Client: This site on a bacterial Imm33-like domain-containing protein mixes tyrosines and isoleucines with many acidic side chains. How does a nanobody cover the greasy parts without stranding charges away from water?

The target is: MSVVRQQGEICWQQNLIPLFPNFNQSVVISDGVYEGKDIEGIRYASPQDESGWYLITDDYNEDIKSLKMVHFYHVAFARPDILKYLALPFGYRFLMKGGKFEINKDEEV

The starting nanobody is: QLQLVESGGGLVQAGGSMRLSCAASRNVNFILWGWHRQAPGKQRELVAKIVLDDPEYADSVKGRFTISRDNTKNTVYLQMNSLKVEDTAVYYCAARGIRGYSAYWGQGTQVTVSS

Predicted complex (target, then binder):
Amino acid sequence: MSVVRQQGEICWQQNLIPLFPNFNQSVVISDGVYEGKDIEGIRYASPQDESGWYLITDDYNEDIKSLKMVHFYHVAFARPDILKYLALPFGYRFLMKGGKFEINKDEEV
Amino acid sequence: QLQLVESGGGLVQAGGSMRLSCAASRNVNFILWGWHRQAPGKQRELVAKIVLDDPEYADSVKGRFTISRDNTKNTVYLQMNSLKVEDTAVYYCAARGIRGYSAYWGQGTQVTVSS
């Protein structure tokens, strides 16, 4: 099953229209993402060249300057486990903890 | 232990201007800042918020109020122009980091607009 199909199915289960990222868009990540740590993702409204995704682990030190802007395809290669959640629209969050996922709309974003 | 401290409130005549500031007590970079207000006998309402550099305003203040942030000072501002008596309220700042849903709140600053 392709990642795009899985992304569509996750959004359809939530009655959402998917917002598919493309491989050239940027993603913001903290330390720990490439190390396979648990991720809290939130998608902020963003310009066309940015996906809007912030992917944050417990290794984030609360210093926004420590965040890295990378291409989506690097994240897709390193973290296939979260890819199906990355078509959630702006204002959505997911929490990955111990391989389990929780999806929520952030009403304040 | 983290505190948000509002300043800049006070008494102003209708048609006047006022700038509120809200500073964090520690160097924590917030993603979302917001200003809320509560008039006597009313529910607290969102006035303005800024997510990263993208501001959004309540309809009642559009064109009169401007939210801005200074990341180097961990501070958010609310520039209030063309003030009206109905803008009288206690103004609260709020801030959220990237993670979680919990916001930090200030204790509020009174803004009183006299006719």

Consultant: We can compare each design with the working design, the best one so far. All structures and outcomes here are predictions, not measurements. Numbering runs sequentially along each chain, with no antibody scheme.

Client: The binder's K49, in CDR2, hydrogen-bonds to the backbone of target E108. Would K to Y at position 49 hurt binding?

Consultant: Yes, it's predicted to hurt. No reliable pose emerges, but a neutral ring may be a poor substitute for lysine beside the target's acidic tail.

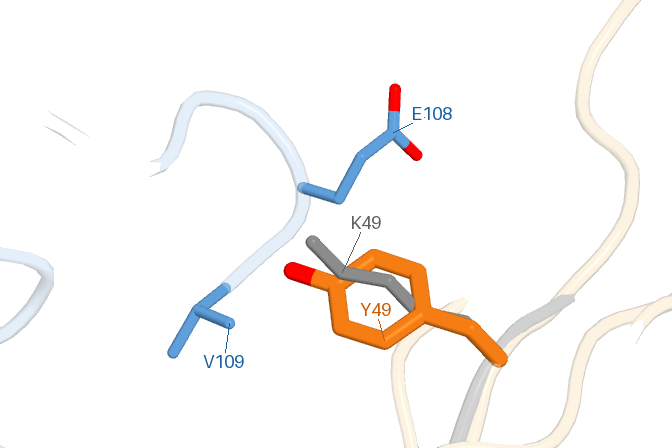
K to Y at position 49, overlaid on the earlier pose near target E108 and V109, with the old side chain gray, the new orange and target residues blue. These views use one predicted model apiece and draw its polar contacts as dashes; only those that persist from model to model count as bonds in the text.

Client: Binder L52 lies against target Y44 and Y54. Is binding better with L to G at position 52 plus K to H at position 49?

Consultant: No, it's predicted to be worse. The placement is uncertain. Glycine offers no side chain for packing and histidine may not reach target E108, so either could be responsible.

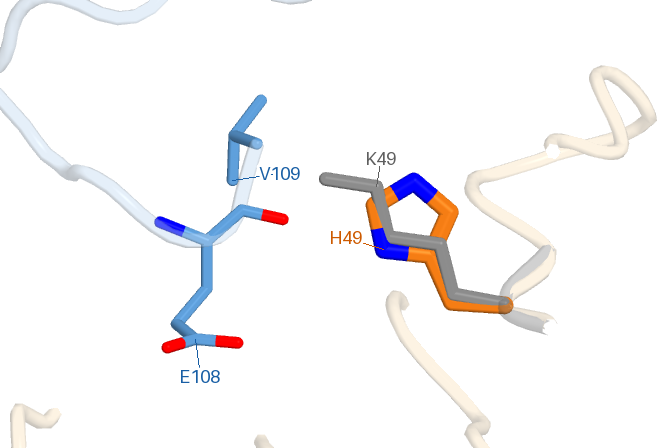
K to H at position 49, overlaid on the earlier pose near target E108 and V109.

Client: Binder V51 touches target Y44. Would you keep or drop V to W at position 51?

Consultant: Drop it; predicted binding suffers. There is no dependable pose, though tryptophan may simply be too large here.

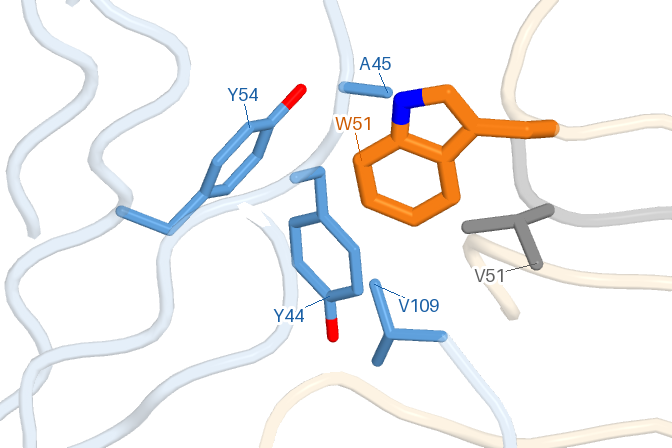
V to W at position 51, with target Y44, A45, Y54 and V109.

Client: In CDR3, binder R96 forms a salt bridge with target D106, touches E108 and sits near the target's like-charged R93. How does R to Y at position 96 fare?

Consultant: It fares worse in the prediction. Its contacts are unresolved; perhaps a rigid ring fits badly among these charged groups.

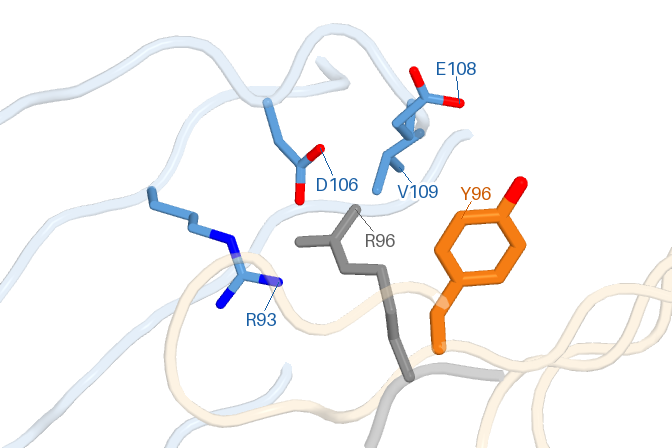
R to Y at position 96, with target R93, D106, E108 and V109.

Client: Binder R99 pairs with target E40 and D58, while binder Y101 rests on target R93 and D106. Do R to E at position 99 and Y to W at position 101 weaken the interaction?

Consultant: Yes, they're expected to weaken it. No clear pose results. An acid facing two acids plausibly repels them, but the tryptophan's effect can't be separated.

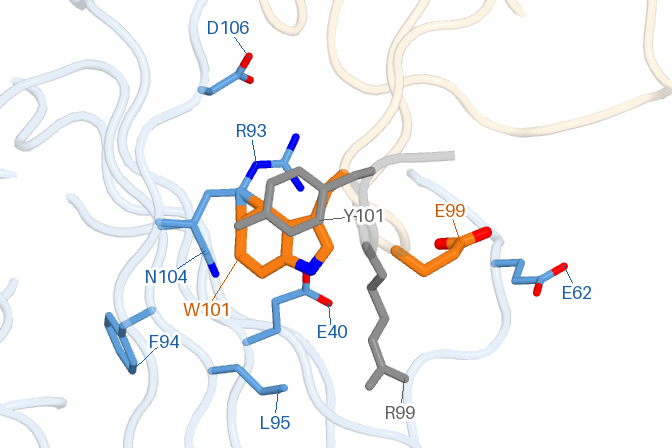
R to E at position 99 and Y to W at position 101, with target E40, R93 and D106.

Client: Binder I98 nestles against target Y54, I56 and Y60. Would I to V at position 98 hurt?

Consultant: Yes, it's predicted to hurt. The variant can't be placed reliably. Valine is just one carbon smaller, which suggests this hydrophobic patch needs close filling.

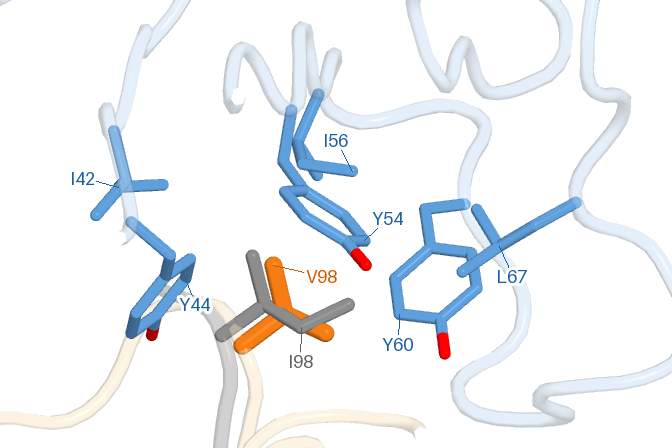
I to V at position 98, with target Y54, I56 and Y60.

Client: Besides its salt bridges, binder R99 touches target I56. Is binding better with R to N at position 99 alone?

Consultant: No, it's computed to be worse. The geometry is uncertain, but a short, neutral amide cannot reproduce those salt bridges.

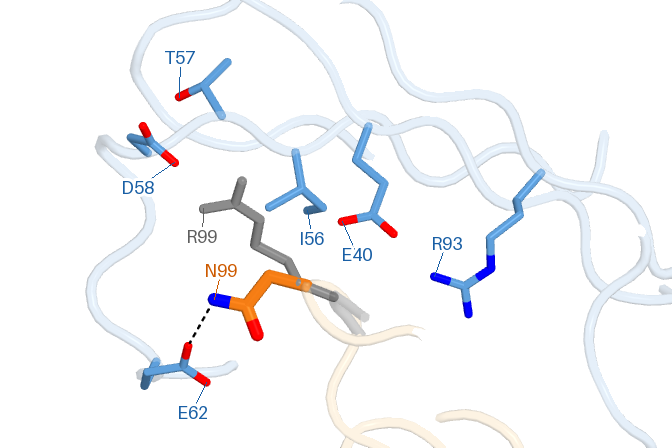
R to N at position 99, with target E40, I56 and D58.

Client: Would you keep R to K at position 96, where the binder pairs with target D106?

Consultant: Either way; predicted binding hardly shifts, so the working design retains arginine. Lysine preserves the bridge and touches target V109. The pose moves, and binder K49 loses its hydrogen bond to target E108, so gains and losses may cancel.

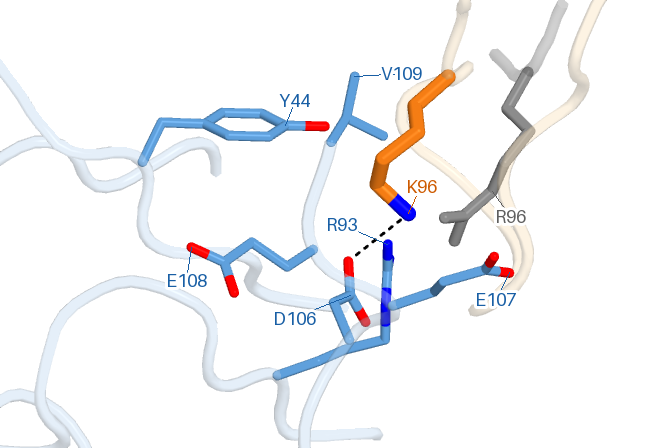
R to K at position 96, with target R93, D106 and V109.

Client: Binder V51 touches target Y44, and the backbone of binder G100 hydrogen-bonds to target E40 and R93. How do V to F at position 51 and G to P at position 100 fare?

Consultant: They're predicted to fare worse. No trustworthy pose appears. Proline removes a backbone NH and constrains the loop, while phenylalanine may crowd its neighbours; either could matter.

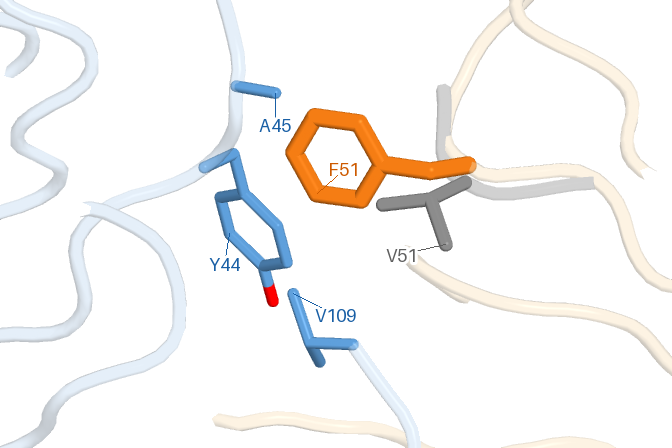
V to F at position 51, overlaid on the earlier pose near target Y44, A45 and V109.

Client: Does R to G at position 99, the binder's link to target E40 and D58, weaken the interaction?

Consultant: Yes, the modelled interaction weakens. New contacts can't be assigned, but glycine and asparagine together suggest that this spot needs arginine's reach and positive charge.

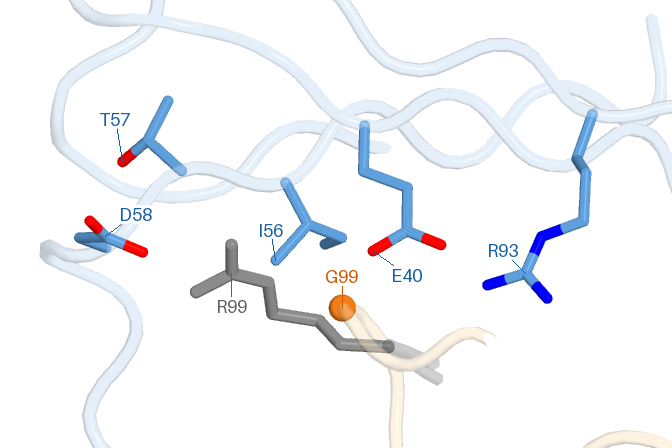
R to G at position 99, with target E40, I56 and D58.

Client: Would R to N at position 96, the binder's partner for target D106, hurt?

Consultant: No, likely no real effect on predicted binding, and the working design stays. Asparagine touches target V109 in a shifted pose. The salt bridge disappears, but so does the like charge beside target R93, which may compensate.

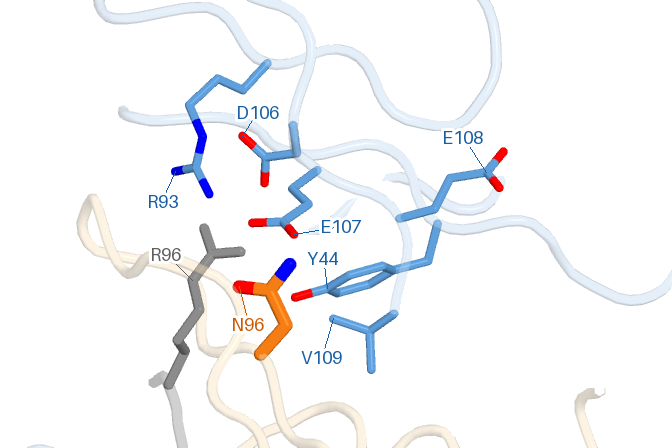
R to N at position 96, with target R93, D106 and V109.

Client: Binder L52 leans on target Y44 and Y54. Is binding better with L to R at position 52?

Consultant: Yes, it's predicted to be far better, and this becomes the working design. Arginine forms a salt bridge with target E50, probably exploiting an acid beside the aromatic patch that leucine cannot pair with. Elsewhere, binder R96 gains a bridge to target E108, and the CDR3 backbone trades its bonds to target R93 for one to Y44.

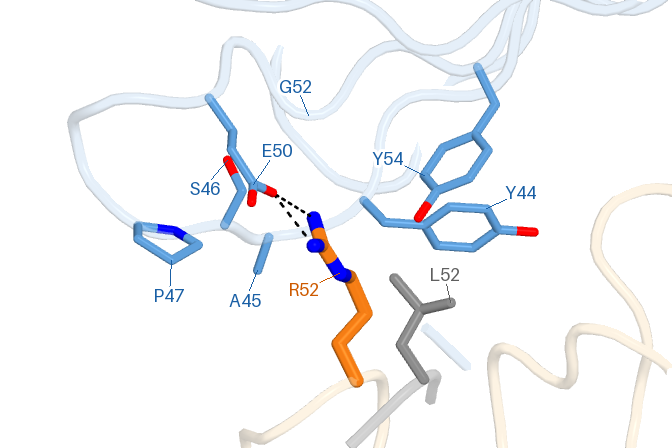
L to R at position 52, with target Y44, E50 and Y54.

Client: In CDR1, binder N29 now touches target I64 and L67, and binder I31 touches target Y44 and Y54. Would you keep N to S at position 29 with I to L at position 31?

Consultant: Keep them; predicted binding improves, and both join the working design. Serine lies against target D63 and I64, hydrogen-bonds to the I64 backbone, and makes a backbone-to-backbone bond with target E62. Leucine holds both tyrosines and adds target I64. Binder I98 also regains its backbone bond to target R93. The gain could come from hydrogen bonding, fuller packing or both.

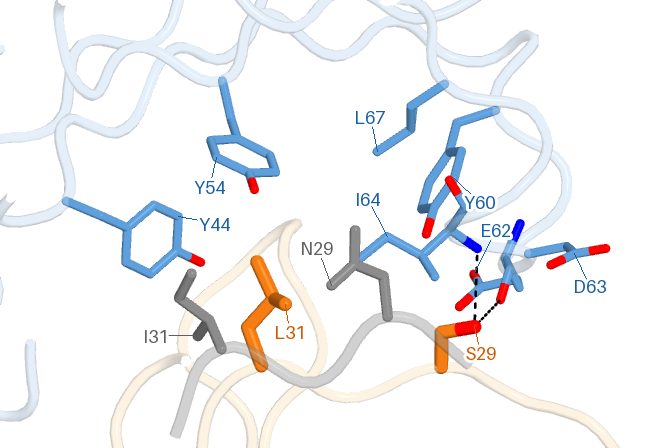
N to S at position 29 and I to L at position 31, with target Y44, Y54, E62 and I64.

Client: Binder S29 lies along target E62 to I64, while binder D54 and A103 make no steady contact. How do S to D at position 29, D to N at position 54 and A to P at position 103 fare?

Consultant: They fare better in the prediction, and all three carry forward. Aspartate hydrogen-bonds to target Y60 and rests against Y60, E62 and I64. Binder N54 only grazes target A45, and binder P103 has no lasting contact. The new bond may help, as might shedding a negative charge at 54 or stiffening CDR3, but none is isolated.

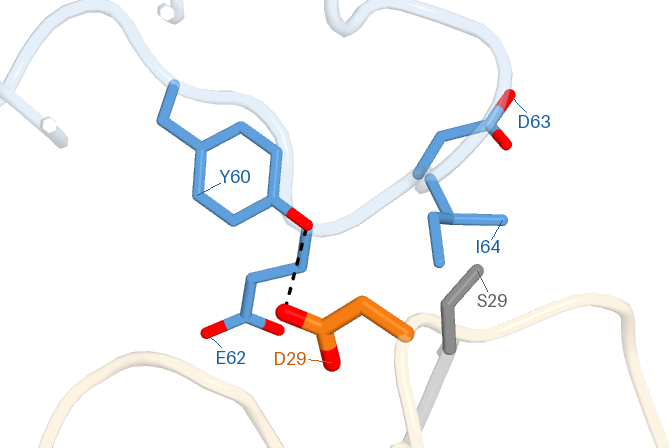
S to D at position 29, with target Y60, E62, D63 and I64.

Client: Binder E56 has no steady partner, and binder G100 bonds through its backbone to target E40 and R93. Do E to F at position 56 and G to S at position 100 weaken the interaction?

Consultant: Yes, they're predicted to weaken it. Phenylalanine reaches target A45 and S46, but serine keeps only the bond to target R93. The pose shifts, and binder D29 leaves target Y60 and approaches the like-charged D63. Those losses may outweigh the added packing.

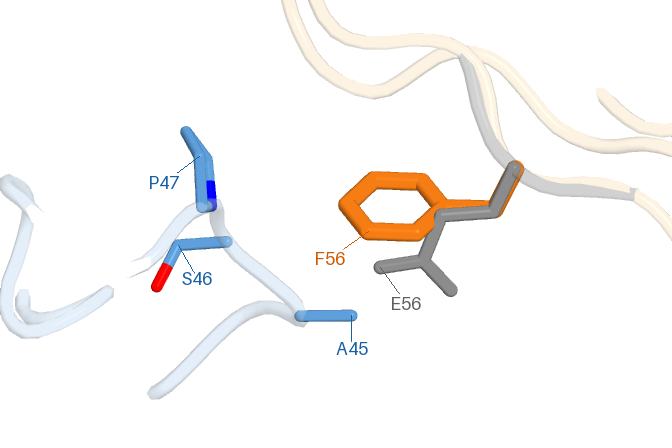
E to F at position 56, with the old binder overlaid on the new pose near target A45, S46 and P47.

Client: Binder L31 touches target Y44, Y54 and I64, binder I98 touches target Y54 and I56, and binder E56 remains unpartnered. Would L to I at position 31, E to F at position 56 and I to L at position 98 hurt?

Consultant: Yes, they're predicted to hurt badly. Binder I31 keeps only target Y44, and the phenylalanine finds no steady contact. Binder L98 retains its neighbours and adds target Y60. Thinner CDR1 packing may contribute, though the blame can't be apportioned.

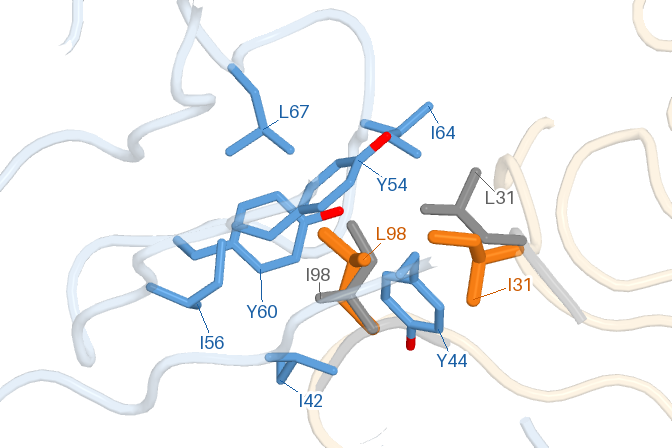
I to L at position 98 and L to I at position 31, with target Y44, Y54, I56, Y60 and I64.

Client: Binder R96 pairs with target D106, and binder I98 sits on target Y54 and I56. Is binding better with R to K at position 96 and I to L at position 98?

Consultant: No, it's computed to be far worse. Lysine keeps the bridge and leucine adds target I42 and Y60, but the pose shifts and binder D29 loses its hold on target Y60. Lysine alone is about neutral in the starting design, so I suspect leucine's different branching, although the background has changed.

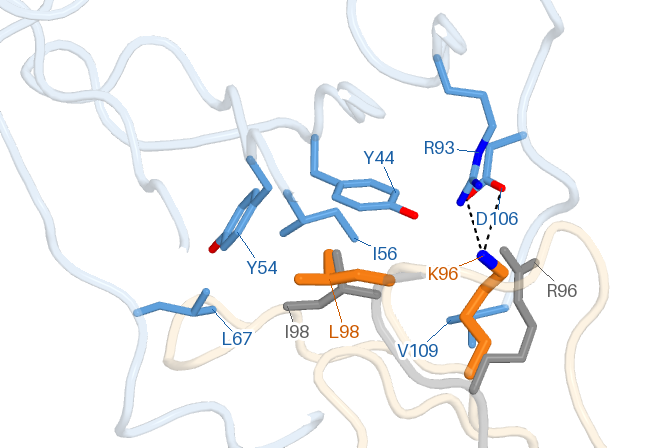
I to L at position 98 and R to K at position 96, with target Y54, I56, R93 and D106.

Client: Binder D29 bonds to target Y60, binder L31 spans target Y44, Y54 and I64, and binder R52 pairs with target E50. Would you keep D to N at position 29, L to I at position 31 and R to L at position 52?

Consultant: Drop them; predicted binding suffers greatly. Asparagine touches target I64 and L67, isoleucine touches Y44 and Y54, and leucine touches only Y44. The bonds to target Y60 and E50 vanish, along with a salt bridge from binder K49 to target E108. Together these losses probably explain the fall.

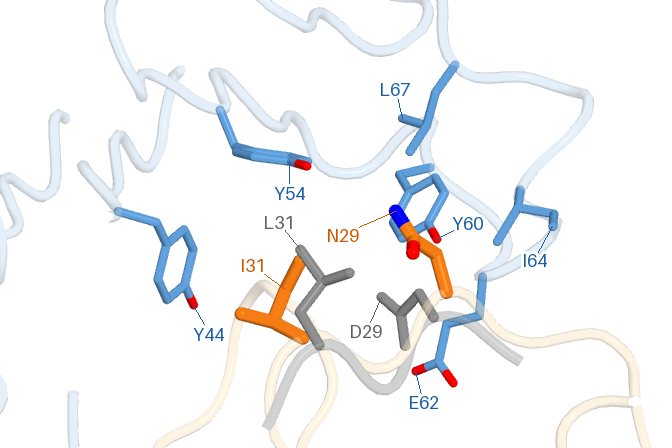
D to N at position 29 and L to I at position 31, with target Y44, Y54, Y60 and I64.

Client: Which design comes out best overall?

Consultant: The one carrying D29, L31, R52, N54 and P103. It is predicted to bind far better than the start, and its interface is modelled with confidence.

Its sequence is: QLQLVESGGGLVQAGGSMRLSCAASRNVDFLLWGWHRQAPGKQRELVAKIVRDNPEYADSVKGRFTISRDNTKNTVYLQMNSLKVEDTAVYYCAARGIRGYSPYWGQGTQVTVSS

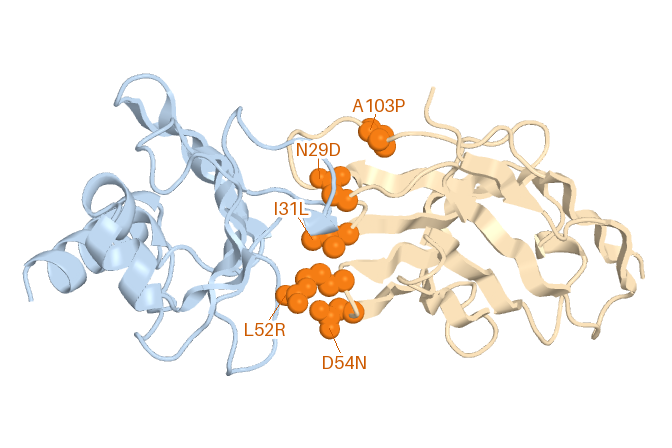
The whole final complex, with the target pale blue, the binder pale orange and side chains that differ from the start as orange spheres.

Client: So what does this target want from a binder?

Consultant: The predictions favor long, positive side chains that reach particular acids: binder R52 for target E50, binder R99 for target E40 and D58, and binder K49 for target E108. Charge seems less important at binder position 96, near target R93, where lysine or asparagine serves about equally in the starting design.

For the hydrophobic patch, they favor closely fitting aliphatic residues: binder L31 against target Y44, Y54 and I64, binder V51 against target Y44, and binder I98 against target Y54 and I56. The favored design also has a hydrogen-bond acceptor at 29 for target Y60 and glycine at 100 for backbone bonding, though the evidence at 29, 31 and 100 comes from combined mutations.

They argue against aromatic rings at binder positions 49, 51 and 96, against removing the positive charge at 52 or 99, and against assuming that valine or leucine can stand in for isoleucine at 98.